# A minibinder on the helical face of a Limosilactobacillus phage protein

The binder covers a mostly helical surface on its target, a phage protein from Limosilactobacillus. Valine, alanine and leucine side chains form a nonpolar patch there, bordered by charged and polar residues, with a loop to one side.

Target sequence: MMLEIDGKSYETKFNYGFAKRLMKDYGTENVDGFSHLINQIIDSDPMALVNGYRYSLDTKSLPSDEKVADALEAAGVFDKGEEAFSELFKAVKSAGFLTLQLNLYVSSKENVVEDAKKVLANLSNEEDKQGAEIDLAAAETSLARIKKAIKKLSK

Starting binder, 67 residues: SRRSRGSLYSLIRPMFELFFGMFGPPTREDVEAARRAASRSPENRRILRRAEREAIRQNPSLRDLLQ

Computed backbone of the complex, before any changes:
């Protein structure tokens, strides 16, 4: 997709450079930049559209998020509703490196749930077991929601 | 939040924050409790080390906390 910003045309590119820019600049204290963007797409956060396309621009000086938002508005991206998120998500998974990163995002969550089940199976203290069952159920619910969202976004 | 000393549950709880946004960010106390809970079992030590490596892969800034 091409974005028009300040009279210049920018091509959006979803490749290793996109992931590298996200990892460098889009992380939070607790979440890496790629996972942060995936979380926002799954949650239908409009900032995912702005920053997903912003970091897809292969330039030394990225346009501001405000200018990218204006360009997306002019291109009709926000008018697409849920389809806008599906389109971005498909672009994000389009390259082999990005598909690998997405698979690691999902498998890391699966591994934590599986490890929690093993720990639960070895608990003998009733209070600890009840606490772990509650937390495990919440984690399993969250994982199921994430997988359902990814399937829907992939259609 | 309250934690049982020596609880095997302490092994996994901090990872739920990192991967699911549950319970707030892990603290050094949480990490130490998980390591104590795993210390008597080779299987639980392997699980914890895998979880720690995975957490660092997802968020490299955690390396200092998990060293």
């Amino acid at each position: 997709m091409m974005l028009e910003i300040d009279g210049k045309s920018y091509e959006t590119k979803f490749n290793y450079g996109f992931a590298k820019r996200l990892m460098k600049d889009y992380g939070t204290e607790n979440v890496d930049g790629f996972s942060h963007l995936i979380n926002q797409i799954i949650d239908s956060d409009p900032m995912a559209l702005v920053n997903g396309y912003r970091y897809s621009l292969d330039t030394k000086s990225l346009p501001s998020d405000e200018k990218v938002a204006d360009a997306l508005e002019a291109a009709g991206v926000f008018d697409k509703g849920e389809e806008a998120f599906s389109e971005l998500f498909k672009a994000v998974k389009s390259a082999g490196f990005l598909t690998l990163q997405l698979n690691l995002y999902v498998s890391s969550k699966e591994n934590v749930v599986e490890d929690a089940k093993k720990v639960l199976a070895n608990l003998s203290n009733e209070e600890d077991k009840q606490g772990a069952e509650i937390d495990l159920a919440a984690a399993e619910t969250s994982l199921a929601r994430i997988k359902k969202a990814i399937k829907k976004l992939s259609k | 939040s309250r934690r049982s000393r020596g609880s095997l549950y302490s092994l996994i709880r901090p990872m739920f924050e990192l991967f699911f946004g549950m319970f707030g960010p892990p603290t050094r106390e949480d990490v130490e409790a998980a390591r104590r809970a795993a210390s008597r079992s080779p299987e639980n030590r392997r699980i914890l080390r895998r979880a720690e490596r995975e957490a660092i892969r997802q968020n490299p800034s955690l390396r200092d906390l998990l060293q």

The binder's first helix and the loop after it lie across target Val112, Ala116, Val119, Asp135 and Ala139. Its third helix runs past target Asp115 and Ser108 toward the loop carrying Asn30.

All structures and effects on binding here are computed, so they are plausible estimates rather than measurements. Each variant is made from the parent, the best design so far, and compared with it. Mutations are always in the binder.

## In and around the first helix

What is the verdict on E17R+M22D+L62R? In the parent, Glu17 grazes target Asn30, Met22 rests on target Asp135 and Ala139, and Leu62 has no lasting target contact.

Highly beneficial, by prediction, and this variant becomes the parent. Asp22 hydrogen-bonds to target Ser142 and Arg62 to the backbone of target Asn30, while Arg17 has no steady partner. Binder Phe16 and Phe23 gain packing, and binder Asn59 loses a bond to the backbone of target Glu29. The new polar bonds may anchor both ends of the interface, but no mutation can be credited alone.

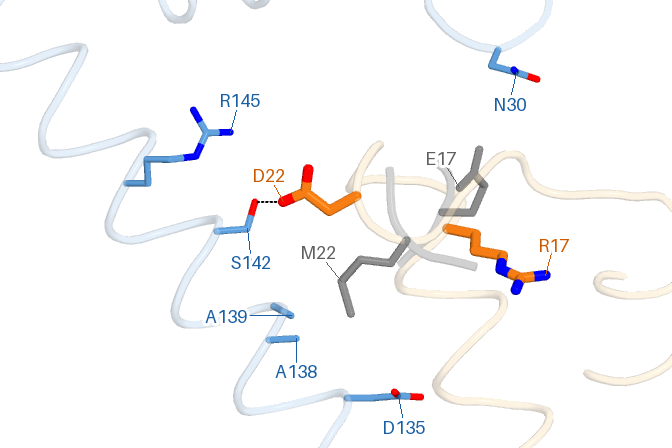
M22D and E17R near target Asn30, Asp135, Ala139 and Ser142, with old side chains gray, new ones orange and target residues blue. Throughout, dashed lines are the polar contacts of just the one model drawn; only those that persist from model to model count as bonds in the text.

What happens to binding when the binder carries Y9W? Tyr9 lies against target Asp128, Gly131, Ala132 and Asp135, and hydrogen-bonds to Asp135.

Predicted binding deteriorates sharply. The variant cannot be placed reliably on the target. Tryptophan is bulkier and lacks the hydroxyl, so it may fit poorly this close to the target helix.

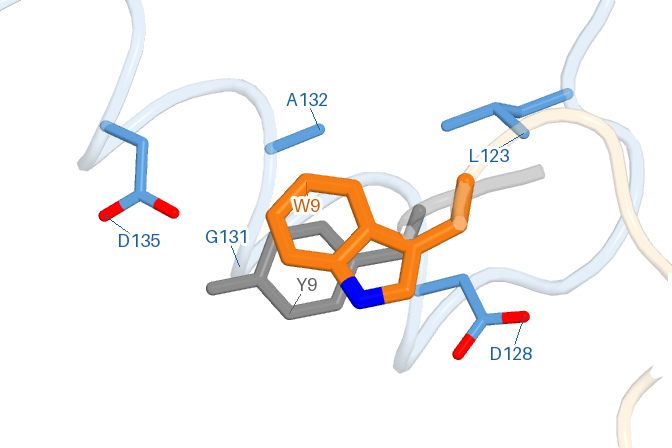
Y9W beside target Asp128, Gly131, Ala132 and Asp135.

Which direction does binding move with F19M? Phe19 sits against target Ser108 and Val112, and its backbone hydrogen-bonds to target Lys109.

Downward, in the prediction. Met19 keeps those contacts, and binder Arg57 and Asn59 gain hydrogen bonds, but binder Phe20 loses target Val112. A flexible chain probably fills this spot less well than a flat ring.

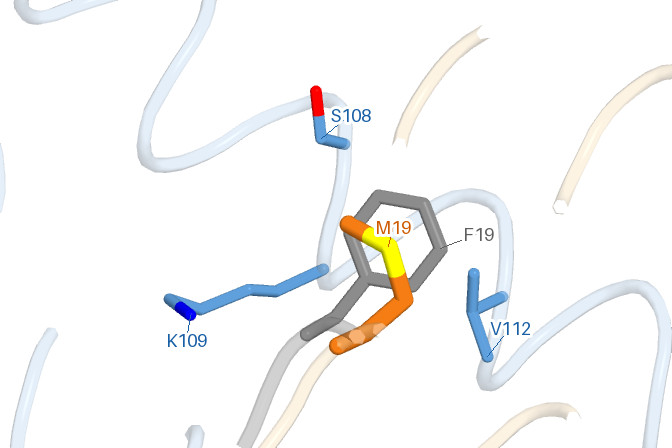
F19M beside target Ser108, Lys109 and Val112.

Is it true that F19Y, adding a hydroxyl to that same ring by target Ser108 and Val112, would leave binding unaffected?

No, predicted binding drops steeply, and no dependable bound arrangement emerges. The hydroxyl may lack either room or a hydrogen-bond partner.

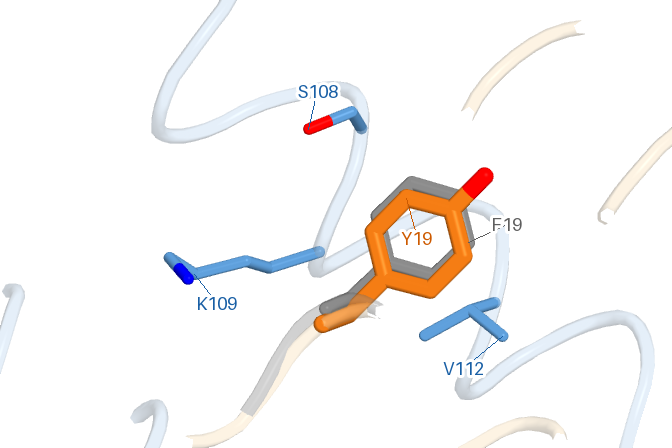
F19Y beside target Ser108, Lys109 and Val112.

## The opening loop and the rim

What is the verdict on R5L+R50Q+P60K? Arg5 has no steady target contact, Arg50 forms a salt bridge with target Asp115 near the like-charged Lys118, and Pro60 brushes target Met23.

Strongly detrimental, as modelled. The binder's placement becomes uncertain. Losing the salt bridge could contribute, since glutamine is uncharged, but that mutation is not tested alone.

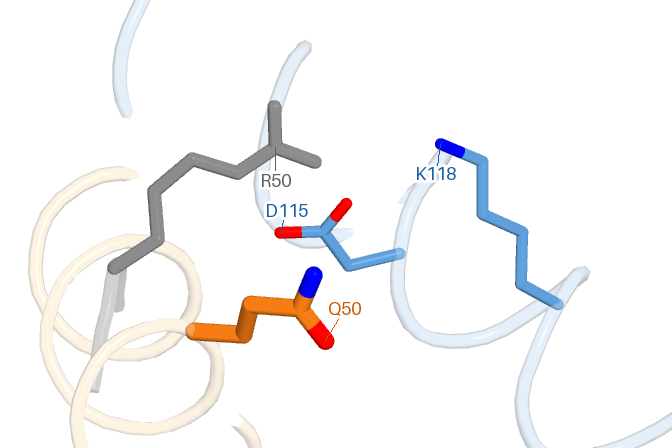
R50Q near target Asp115 and Lys118, with the variant laid onto the parent's pose.

What happens to binding with R5K, which keeps the positive charge at a loop position with no regular target partner?

It is expected to deteriorate greatly. Lys5 finds no partner either, while binder Phe20 loses target Val112 and binder Ile47 loses target Val119. The effect may be indirect, as contacts at position 5 do not explain it.

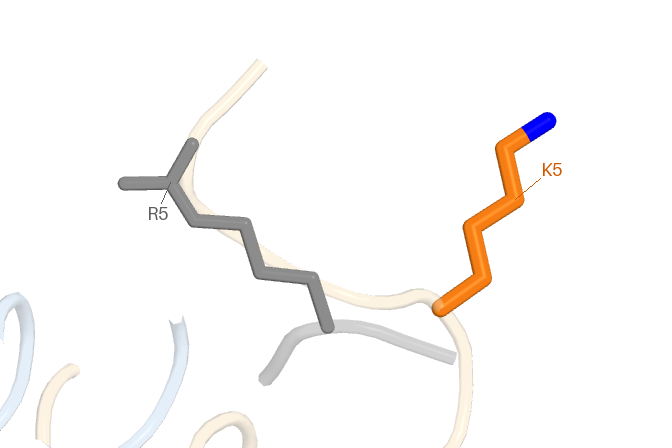
R5K, with the parent laid onto the new pose and no target residue close enough to draw.

Which way does binding move with P60V? Pro60, in the binder's fourth helix, makes only glancing contact with target Met23.

Far downward, by prediction, with no convincing bound structure. Proline restricts the backbone and often suits the start of a helix, so it may help position its neighbors.

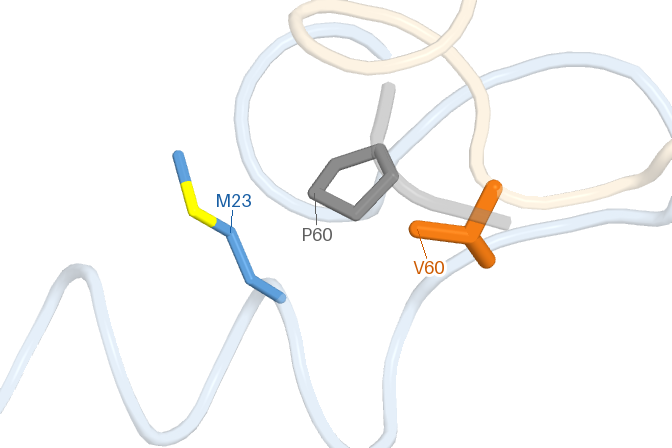
P60V beside target Met23.

Would G6K leave binding unaffected? Gly6 sits in the opening loop and makes no sustained contact with the target.

No, computed binding falls a long way. Lys6 does not engage the target either, and the contacts offer no explanation. The loop may need a backbone shape that glycine adopts more easily.

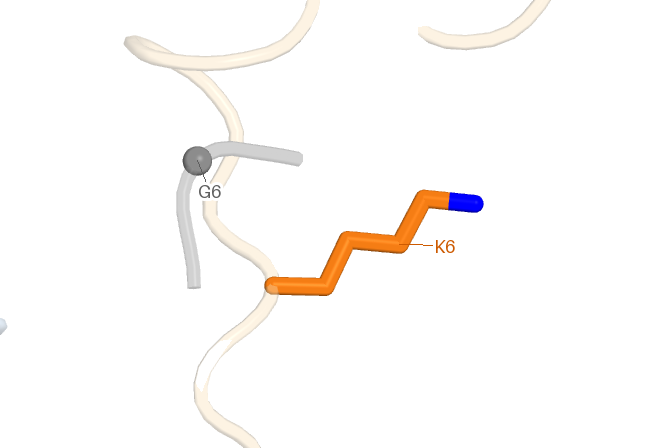
G6K, with the parent laid onto the new pose and no target residue within drawing range.

## The aromatic side chains and binder Gln58

What is the verdict on R5V+Y9F+F20L? Arg5 has no stable partner, Tyr9 hydrogen-bonds to target Asp135, and Phe20, just past the first helix, nestles among target Lys109, Val112, Val113, Ala139, Ser142 and Leu143.

Very detrimental, in the prediction, and the complex is left ill defined. Removing the hydroxyl at 9, the ring at 20 or the arginine at 5 could each contribute.

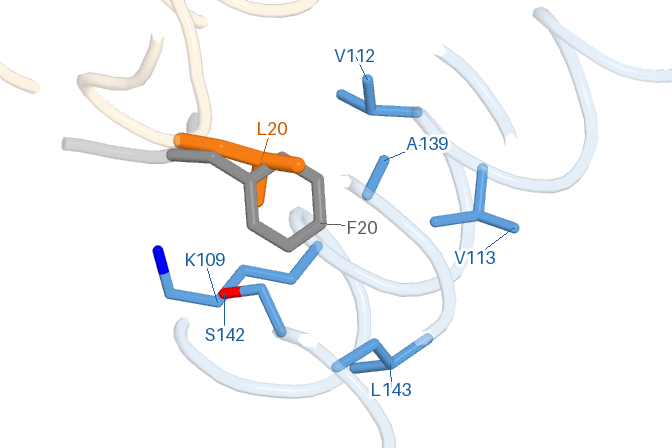
F20L among target Lys109, Val113, Ala139 and Leu143.

What happens when the binder carries Q58H? Gln58 ends the third helix, lightly touching target Met23, Asp32, Ser35, Leu104, Tyr105 and Ser108.

Predicted binding stays about level, so the parent is kept. His58 hydrogen-bonds to target Asp32 and Ser35, binder Ile12 reaches target Ala132, and binder Glu43 bonds to target Asn122. Binder Tyr9, however, loses its bond to target Asp135, which may offset the gains.

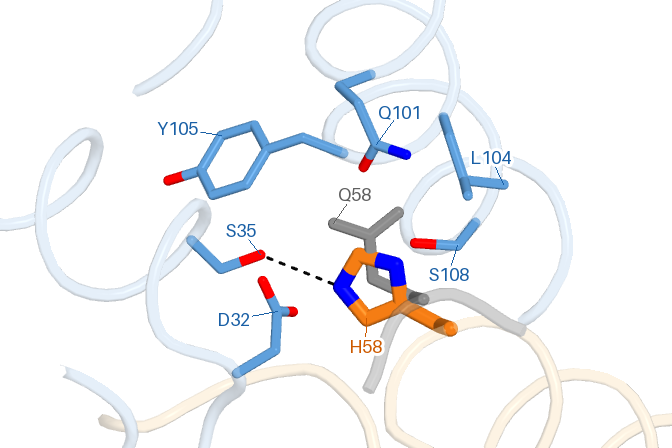
Q58H near target Asp32, Ser35, Leu104 and Ser108.

In which direction does I12V+F19W+F23Y move binding? Ile12 meets target Ala116 and Val119, Phe19 meets target Ser108 and Val112, and Phe23 covers target Asp135, Ala138 and Ala139.

Steeply downward, as computed. No trustworthy placement results. Shrinking one side chain while enlarging two others plausibly spoils the match between the surfaces.

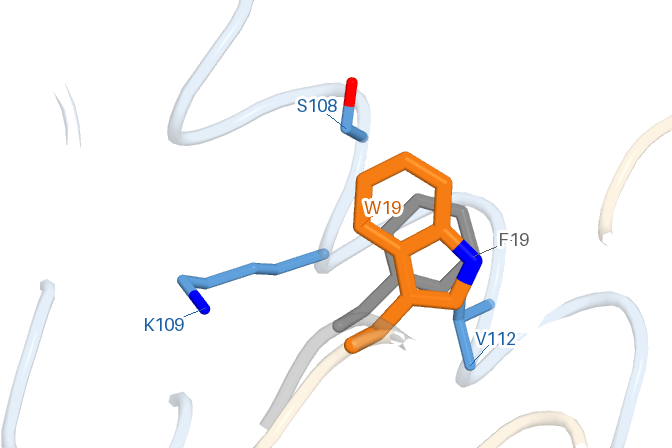
F19W, from the combined variant, beside target Ser108, Lys109 and Val112.

Is it true that F16Y+F20W+Q58N would make no difference? Phe16 lies among target Val112, Val113, Ala116, Asp135, Leu136 and Ala139. Phe20 occupies the adjoining patch, and Gln58 skims the region around target Ser35.

No, binding is predicted to drop heavily, and the new contacts cannot be assigned. The larger rings may crowd the target helices, though Asn58 could share the blame.

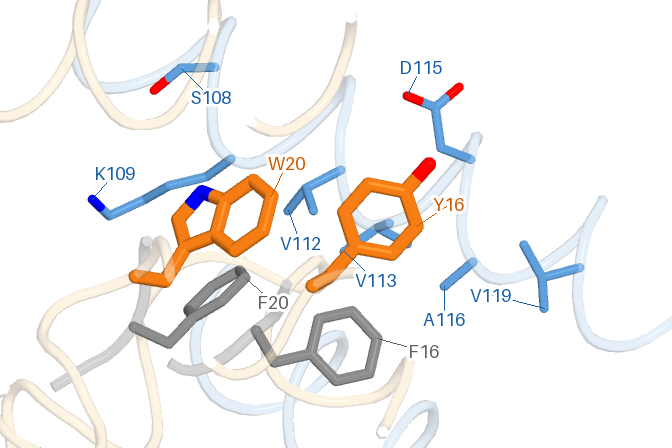
F20W and F16Y near target Lys109, Val112, Val113 and Ala116, with the variant laid onto the parent's pose.

What is the verdict on F20I, replacing the ring that reaches from target Val113 to Leu143?

Severely detrimental, by prediction, with no settled binding mode. Isoleucine is nonpolar but shorter and branched near the backbone. Together with the leucine and tryptophan variants, this suggests that shape matters here as well as hydrophobicity.

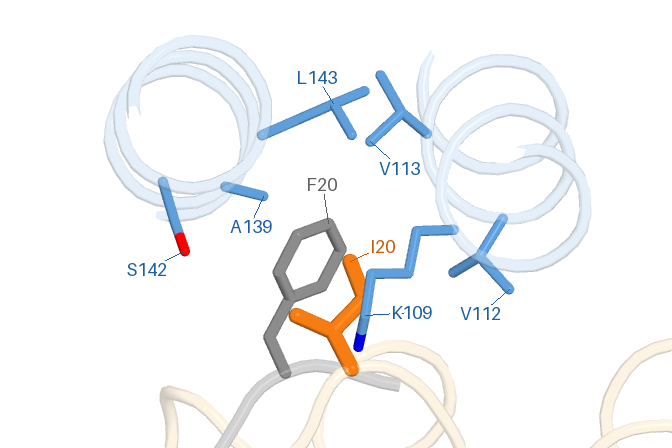
F20I among target Val112, Val113, Ala139 and Leu143.

What happens to binding with F19W alone, enlarging the ring that leans on target Ser108 and Val112?

Modelled binding deteriorates greatly, and the binder's position is in doubt. Since methionine and tyrosine also fall short, the site appears to prefer a nonpolar ring of phenylalanine's size.

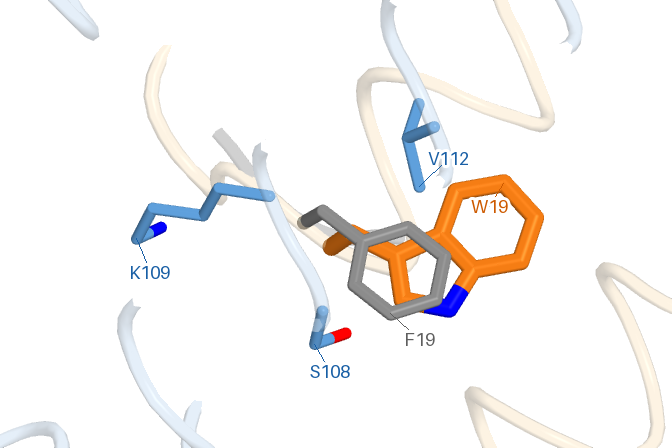
F19W beside target Ser108, Lys109 and Val112.

Which direction does binding take with F16I? Phe16 projects from the first helix to span target Val112 and Ala116 on one side and Leu136 and Ala139 on the other.

Sharply downward, in the prediction. No reliable complex emerges. Isoleucine probably lacks the reach to fill the space above the target's small alanines.

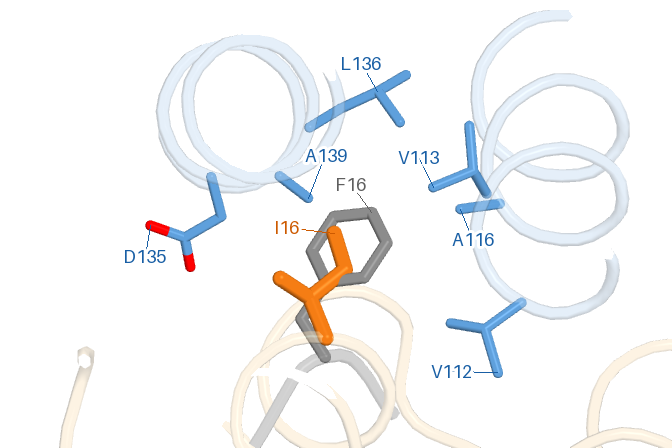
F16I among target Val112, Ala116, Leu136 and Ala139.

## Along the third and first helices

Would R46E, a charge reversal in the third helix, leave binding unaffected? Arg46 has no persistent target contact.

No, predicted binding rises, and this variant becomes the parent. Glu46 has no steady target partner either, although binder Gln58 now rests against target Leu104. The contacts explain little, but glutamate may ease repulsion within this arginine-rich helix.

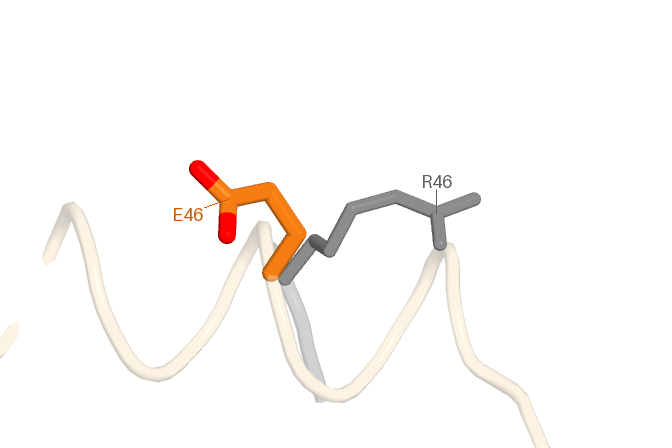
R46E, with no target residue close enough to draw.

What is the verdict on N44D? Asn44, early in the third helix, just reaches target Val119.

Strongly detrimental, as computed. Asp44 touches Val119 just as lightly, so contacts do not account for the result. A negative charge may be costly beside that nonpolar side chain.

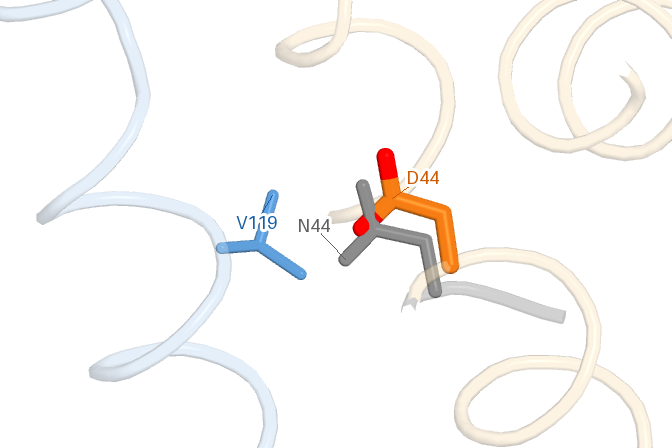
N44D beside target Val119.

What happens when the binder carries P14F? Pro14 lies within the first helix and has no steady contact with the target.

Predicted binding improves greatly, making this the new parent. Phe14 does not engage the target either. Binder Met15 shifts from target Val112 and Asp115 to Ala116, binder Pro25 gains target Glu29, and binder Phe16 loses target Val113. Proline interrupts helical hydrogen bonding, so replacing it may steady the helix that presents the aromatic rings.

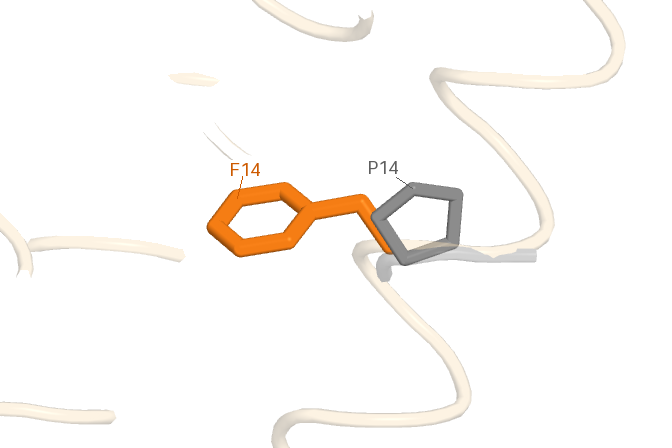
P14F, with no target residue near enough to show.

Which way does binding move with F16Q+F23Y+R62H? Phe16 fills the patch around target Ala116 and Leu136, Phe23 lies on target Asp135 and Ala139, and Arg62 bonds to the backbone of target Asn30.

Far downward, by prediction. Gln16 hydrogen-bonds to the backbone of target Asp135, Tyr23 also bonds to that residue, and His62 has no steady partner. Binder Met15 and Phe20 regain some packing. These gains probably cannot repay the lost ring and loop anchor, though the mutations' effects are not separated.

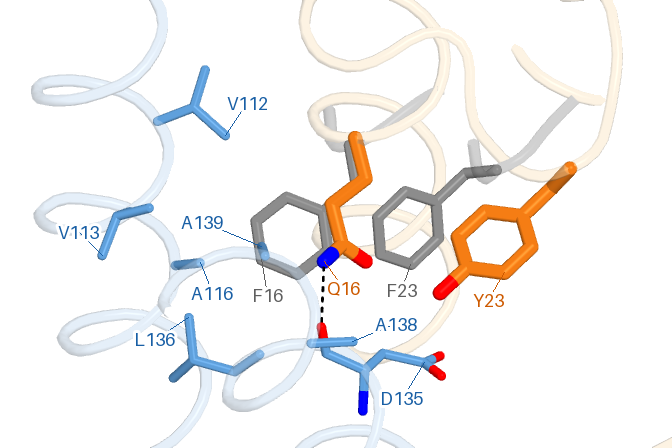
F16Q and F23Y near target Ala116, Asp135, Leu136 and Ala139.

## The whole interface

The best design carries P14F+E17R+M22D+R46E+L62R. It is predicted to bind far better than the starting design, and its interface is modelled with confidence.

Final sequence: SRRSRGSLYSLIRFMFRLFFGDFGPPTREDVEAARRAASRSPENREILRRAEREAIRQNPSRRDLLQ

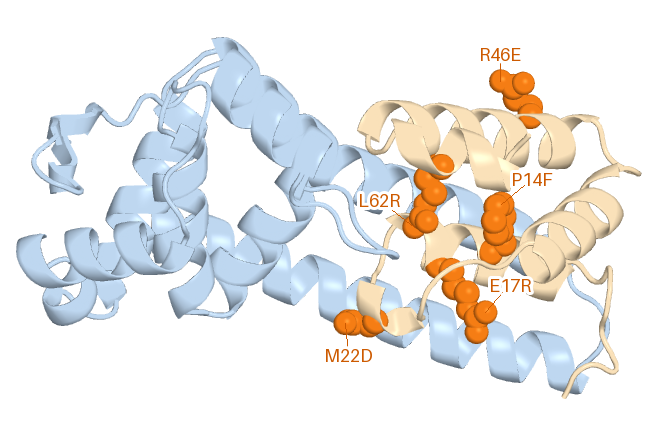
The final complex, with the target pale blue, the binder pale orange and side chains that differ from the start as orange spheres.

The predictions favor a nonpolar core with phenylalanine at binder positions 16, 19 and 20, supported by Leu8, Leu11, Ile12, Met15 and Phe23. Around it, the favored design places Tyr9 against target Asp135, Ser4 and Ser7 against target Asp128, Arg50 against target Asp115, and Arg62 against the backbone of target Asn30. Binder Arg17 and Asp22 remain without steady contacts in the final structure, and position 58 accepts glutamine or histidine.

Away from direct contact, the predictions favor binder Phe14 and Glu46, and at the rim they favor keeping Arg5, Gly6, Asn44 and Pro60. They argue against enlarging Tyr9, resizing the core rings or making them polar, and assuming that a residue is free to change because it makes little contact with the target.